User: How can a nanobody grip a surface of helices and loops where greasy side chains lie among charged groups that are costly to take out of water? My target is a DUF2202 domain-containing protein from the Cyanobacteriota/Melainabacteria group.

Target sequence: MSLKHLSLTLLLGGAVFSPFWLAASAAPLNPPPKAVSLSHLAETEKLAYDLYVHLGQQWNHPVFLQIQTAERRHLQGLRSLLNQRQLFDPTQALANGQFSEKEIQTLYQKLKAKGELSLQKSLEVGLEIEELDILDLKQWQSQTQDPAEVQTAEHLIQASGRHLQAFYRALAASGGTYQPQYLSETEFQKFLSSAHSQHGRGHHF

Starting nanobody: DVQLQASGGGSVQAGGSLRLSCVASQNISSFRVLGWYRQVPGSQRERVALISTDGIDYAGSVEGRFTISRDNAKNSIYLQMNNLKPEDSAVYYCRAFNYRDYWGQGTQVTVSS

Advisor: It has to cover nonpolar surface while finding partners for the polar groups it buries. Every structure and binding effect here is computed, not measured. Numbering is sequential along each chain, rather than by an antibody scheme.

User: Each step builds on the running best. What happens in CDR3 with Phe97 to Trp and Arg100 to Val?

Advisor: The modelled interface improves, and both replacements carry forward. Trp97 lies against target Leu132 and Tyr182, as Phe did, perhaps covering them more fully. Val100 keeps the contact with target Glu103 and adds Thr106, although binder Tyr99 loses some packing. Neither replacement can be credited alone.

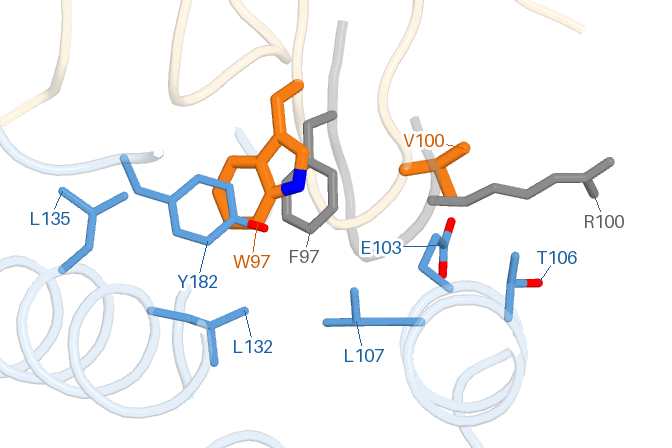
Phe97 to Trp and Arg100 to Val near target Glu103, Thr106, Leu132 and Tyr182, with old side chains gray, new ones orange and target residues blue. The close-ups each come from a single predicted structure, whose polar contacts are dashed; some don't hold up in repeat predictions, and the text doesn't count them.

User: And Leu50 to Asp in CDR2, with Trp97 to Asn?

Advisor: The predicted effect is strongly negative. Position 50 loses its light touch on the target's Gln181 to Ser184 loop, while Asn97 keeps target Tyr182 but loses Leu132. Small polar groups probably cover this patch poorly.

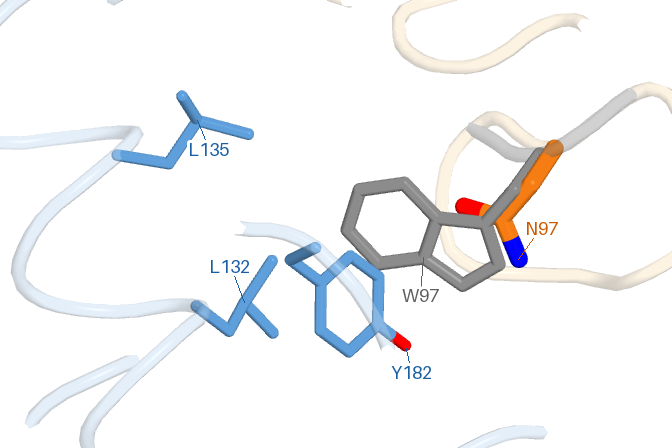
Trp97 to Asn beside target Leu132, Leu135 and Tyr182.

User: What about Arg32 to Asn in CDR1, with Tyr99 to Trp in CDR3?

Advisor: This badly underperforms in silico. Arg32 had a salt bridge with target Asp136, and Tyr99 hydrogen-bonded to target His40 and Asp136. The charge and hydroxyl are gone, but the variant cannot be placed reliably, so its contacts are unknown.

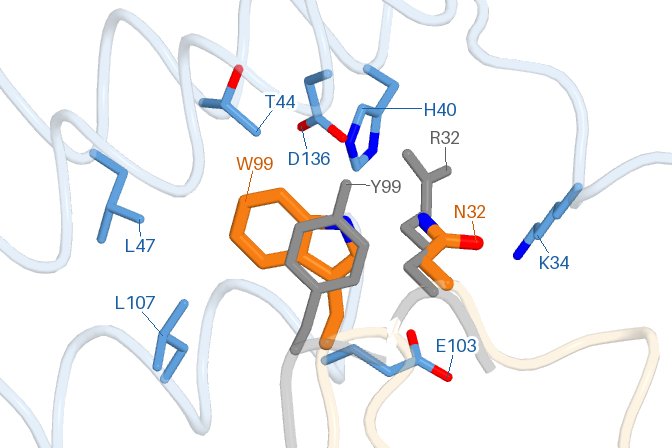
Tyr99 to Trp and Arg32 to Asn near target His40, Glu103 and Asp136.

User: Ser29 to Ala in CDR1, with Trp97 to Tyr?

Advisor: That is expected to be a weaker binder. Position 29 stays peripheral, and Tyr97 still meets target Leu132 and Tyr182. The cost may be indirect, since binder Tyr99 loses its hydrogen bonds to target His40 and Asp136.

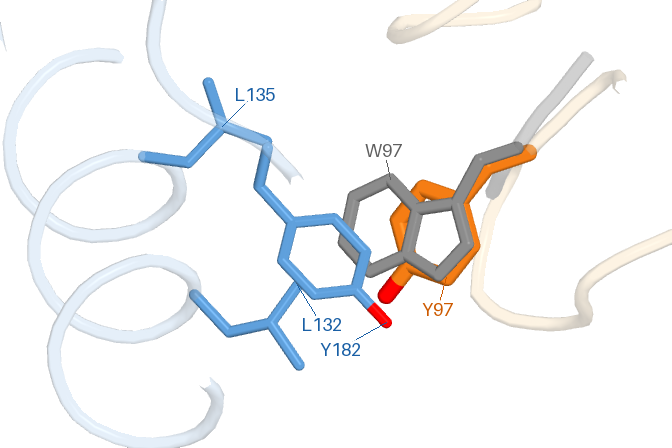
Trp97 to Tyr beside target Leu132, Leu135 and Tyr182.

User: How does Gly55 to Ile in CDR2 fare?

Advisor: It is expected to help, and joins the running best. Glycine made no lasting contact, whereas Ile55 rests against target Glu187. Binder Asp54 no longer sits near that like charge, and binder Arg32 and Ser52 gain hydrogen bonds to the target backbone at Leu135 and Tyr182, respectively. Packing and reduced repulsion may both contribute.

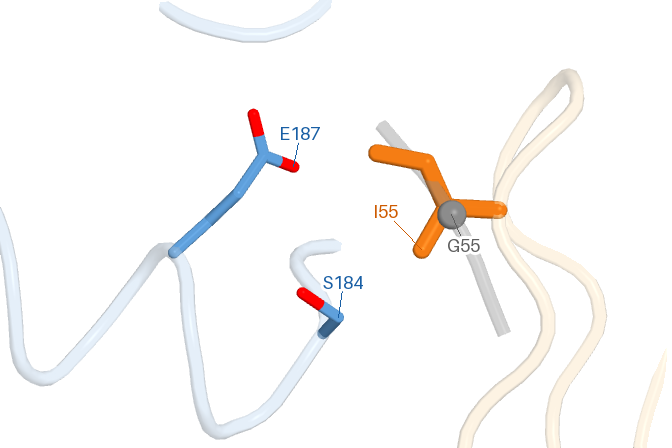
Gly55 to Ile near target Ser184 and Glu187.

User: And Ser52 to Ala, in the same loop?

Advisor: The modelled interface deteriorates sharply. Alanine only brushes target Leu135 and Tyr182, and lacks the hydroxyl that bonded to the latter's backbone. As the sole replacement, it suggests that this bond matters greatly.

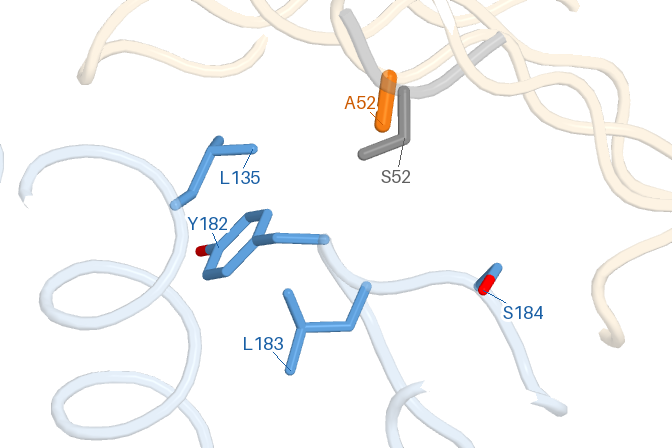
Ser52 to Ala beside target Leu135 and Tyr182.

User: Thr53 to Ile and Asp57 to Met, both in CDR2?

Advisor: These are expected to hurt considerably. Thr53 only grazed target Pro33 and Leu135, while Asp57 touched target Ser184 and bonded to the backbone of Glu185. Losing that bond may matter, but no dependable arrangement emerges to show it.

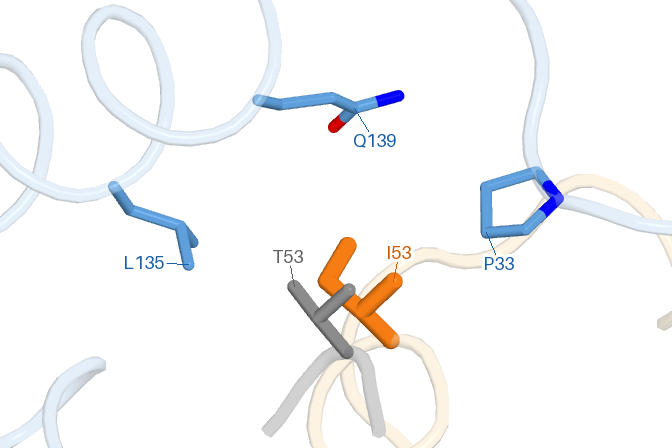
Thr53 to Ile near target Pro33, Leu135 and Gln139.

User: What if a step pairs Arg32 to Lys with Thr53 to Leu?

Advisor: The pair outperforms the running best in silico, and both are kept. Lys32 preserves the salt bridge to target Asp136, trading contacts with Leu135 for a hydrogen bond to Gln139. Leu53 settles against target Leu135 and Gln139, plausibly through its longer nonpolar reach, and binder Tyr99 regains target Thr44 and Ile104. Each replacement's share is unresolved.

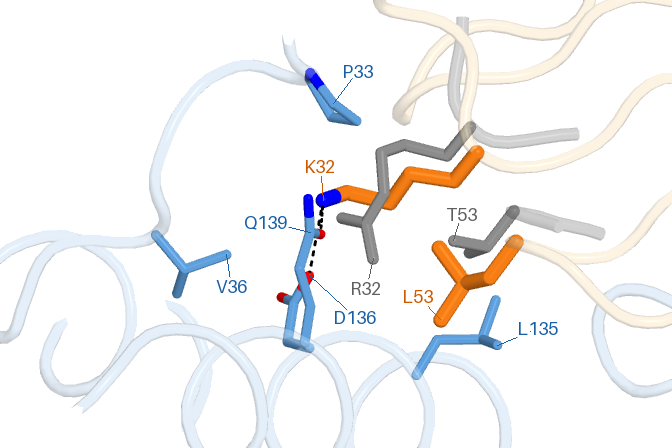
Arg32 to Lys and Thr53 to Leu beside target Leu135, Asp136 and Gln139.

User: Trp97 to Lys with Tyr99 to Ile?

Advisor: A much weaker binder is expected. Lys97 loses target Leu132. Ile99 retains target Glu103 and Leu107 but gives up tyrosine's hydrogen bonds and wider packing. The nanobody shifts, and its Arg47 and Arg95 lose bonds to the target backbone.

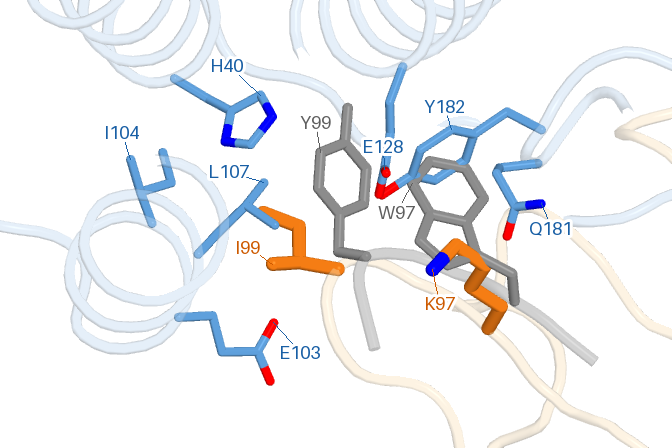
Tyr99 to Ile and Trp97 to Lys near target His40, Glu103, Leu107 and Tyr182.

User: What does Arg95 to Ile do in CDR3?

Advisor: Its predicted effect is severely negative. Arg95 hydrogen-bonded to the backbone of target Gln181, which an isoleucine side chain cannot do. That is a likely cause, although the variant's placement is uncertain.

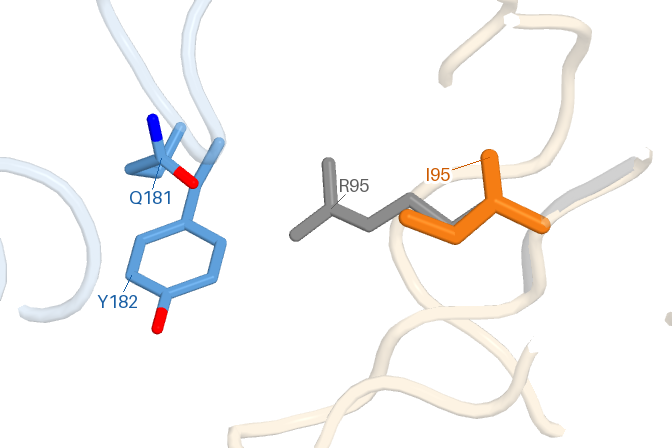
Arg95 to Ile, laid onto the earlier design's pose, near target Gln181 and Tyr182.

User: And Tyr99 to Asn alone?

Advisor: The modelled interface deteriorates. Tyrosine nestled among target Thr44, Ile104, Leu107 and Leu132 while bonding to His40 and Asp136. Asparagine merely skims target His40 and Glu103, so polarity without the ring's reach seems insufficient.

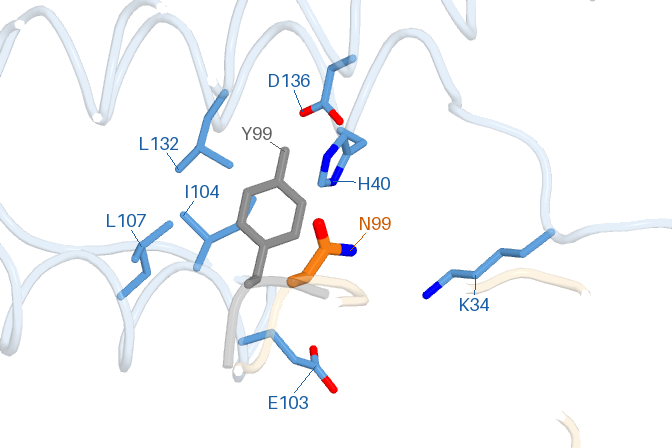
Tyr99 to Asn among target His40, Glu103, Leu107 and Asp136.

User: Arg95 to Asn together with Trp97 to His?

Advisor: This step underperforms by a wide margin in silico. Asn95 loses the bond to target Gln181, probably being too short, and His97 keeps target Tyr182 without Leu132. Either loss could be responsible.

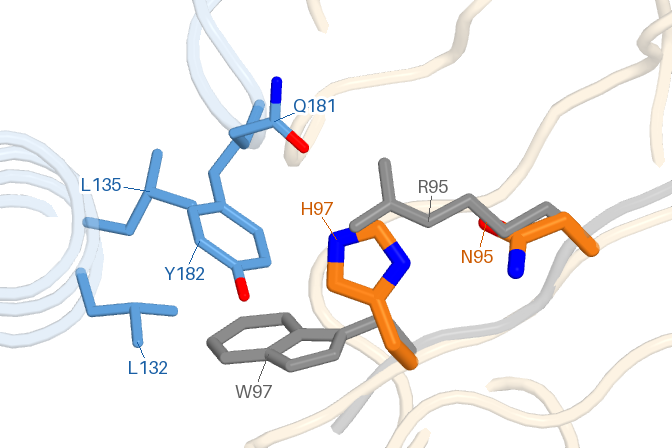
Trp97 to His and Arg95 to Asn near target Leu132, Gln181 and Tyr182.

User: How about Ser52 to Gly, with Asp101 to Glu in CDR3?

Advisor: They are expected to hurt greatly. Asp101 had only a glancing contact with target Lys110, whereas Ser52 bonded to the backbone of target Tyr182. There is no trustworthy model of the new complex, but the earlier alanine result points toward the missing hydroxyl.

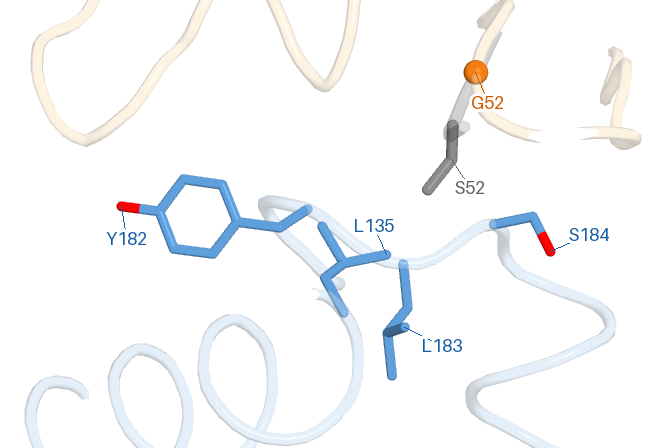
Ser52 to Gly, laid onto the earlier design's pose, near target Leu135 and Tyr182.

User: Val33 to Ser in CDR1, with Ile55 to Thr?

Advisor: The modelled interface deteriorates markedly. Val33 leaned on target Tyr182 and Ile55 on target Glu187, but their replacements make only faint contacts. Binder Tyr99 also loses target Ile104. The new hydroxyls apparently offer nothing to offset the lost packing.

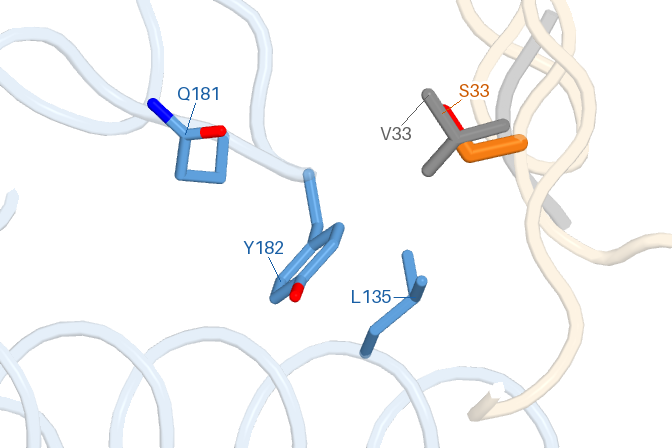
Val33 to Ser beside target Leu135, Gln181 and Tyr182.

User: Leu50 to Thr with Trp97 to Lys?

Advisor: This is expected to be a far weaker binder. Thr50 loses leucine's slight contact with the target loop. Lys97 gains a salt bridge to target Glu128, but leaves Leu132 and approaches the positive Lys110. The nanobody shifts, and its framework Arg47 loses its bonds to the target backbone, so the new ion pair seems poor compensation.

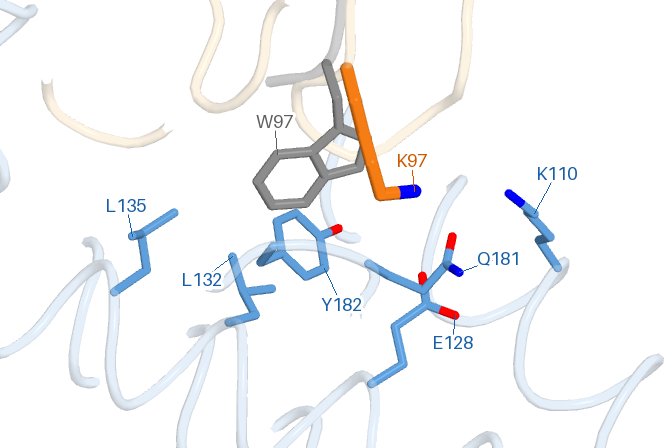
Trp97 to Lys near target Lys110, Glu128, Leu132 and Tyr182.

User: What about Ser29 to Trp?

Advisor: The predicted effect is roughly neutral, so serine stays. Serine hardly reached target Pro31 and Pro33, while tryptophan lies against target Asn30 and Pro31 and bonds to the latter's backbone. The contacts do not explain why this brings no gain.

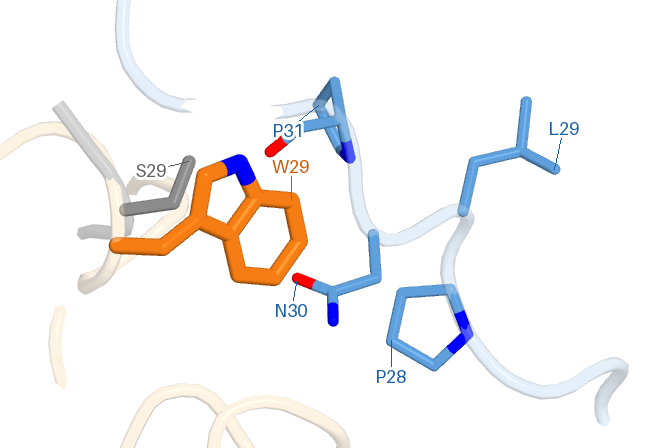
Ser29 to Trp beside target Asn30 and Pro31.

User: And Arg95 to Met?

Advisor: It underperforms heavily in silico, with no reliable bound arrangement. Methionine is long, but its side chain cannot donate arginine's hydrogen bond to target Gln181. Together with isoleucine and asparagine, it suggests this position needs both reach and a donor.

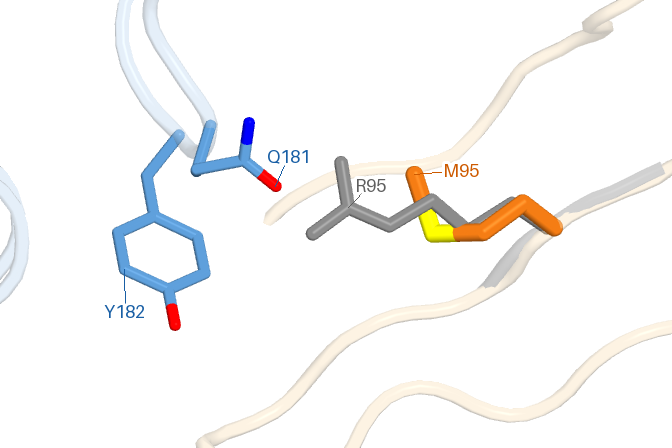
Arg95 to Met, laid onto the earlier design's pose, near target Gln181 and Tyr182.

User: Val33 to Glu with Asp57 to Ser?

Advisor: The pair is expected to hurt. Glu33 still meets target Tyr182, but Ser57 loses aspartate's hydrogen bonds to target Glu185 and Thr186. Binder Arg47, Ser52 and Arg95 also lose bonds to the target backbone, suggesting a looser hold along the loop.

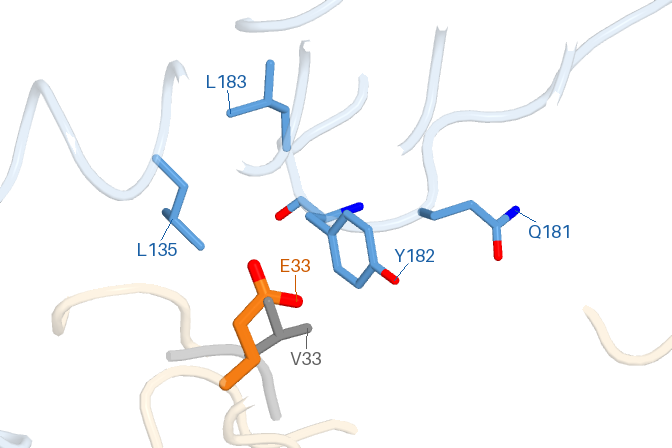
Val33 to Glu near target Gln181, Tyr182 and Leu183.

User: Which design comes out best overall?

Advisor: The one combining Arg32 to Lys, Thr53 to Leu, Gly55 to Ile, Phe97 to Trp and Arg100 to Val. It far outperforms the start in silico, and its interface is predicted with confidence.

Final nanobody: DVQLQASGGGSVQAGGSLRLSCVASQNISSFKVLGWYRQVPGSQRERVALISLDIIDYAGSVEGRFTISRDNAKNSIYLQMNNLKPEDSAVYYCRAWNYVDYWGQGTQVTVSS

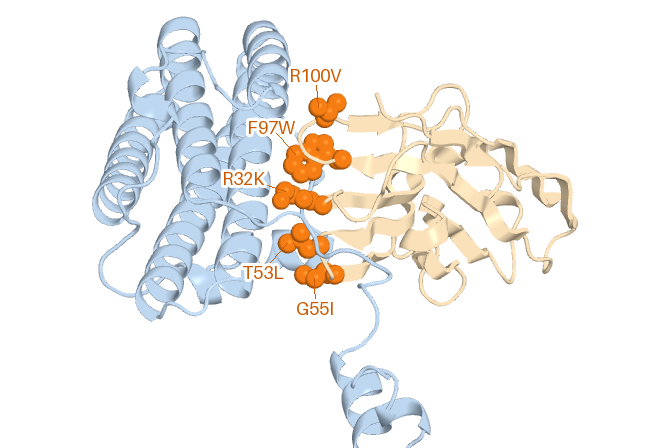
The whole final complex, with the target pale blue, the binder pale orange and side chains that differ from the start as orange spheres.

User: So what does this target want from a binder?

Advisor: The predictions favor hydrogen bonds to the target backbone from Pro180 to Thr186, supplied by binder Arg47, Ser52, Asp57 and Arg95. The clearest evidence is for a small hydroxyl at 52 and a long donor at 95.

They also favor aromatics in CDR3: Trp97 across target Leu132 and Tyr182, and Tyr99 reaching among the helices to target His40 and Asp136. Around these, the best model has a positive charge at binder position 32 facing target Asp136, and aliphatic side chains at 33, 53, 55 and 100, though of these only 55 is tested alone.

The predictions argue against removing the partners of the target backbone, putting smaller polar or charged groups in place of the aromatics, and counting on extra contacts at the rim, such as at binder position 29, to help.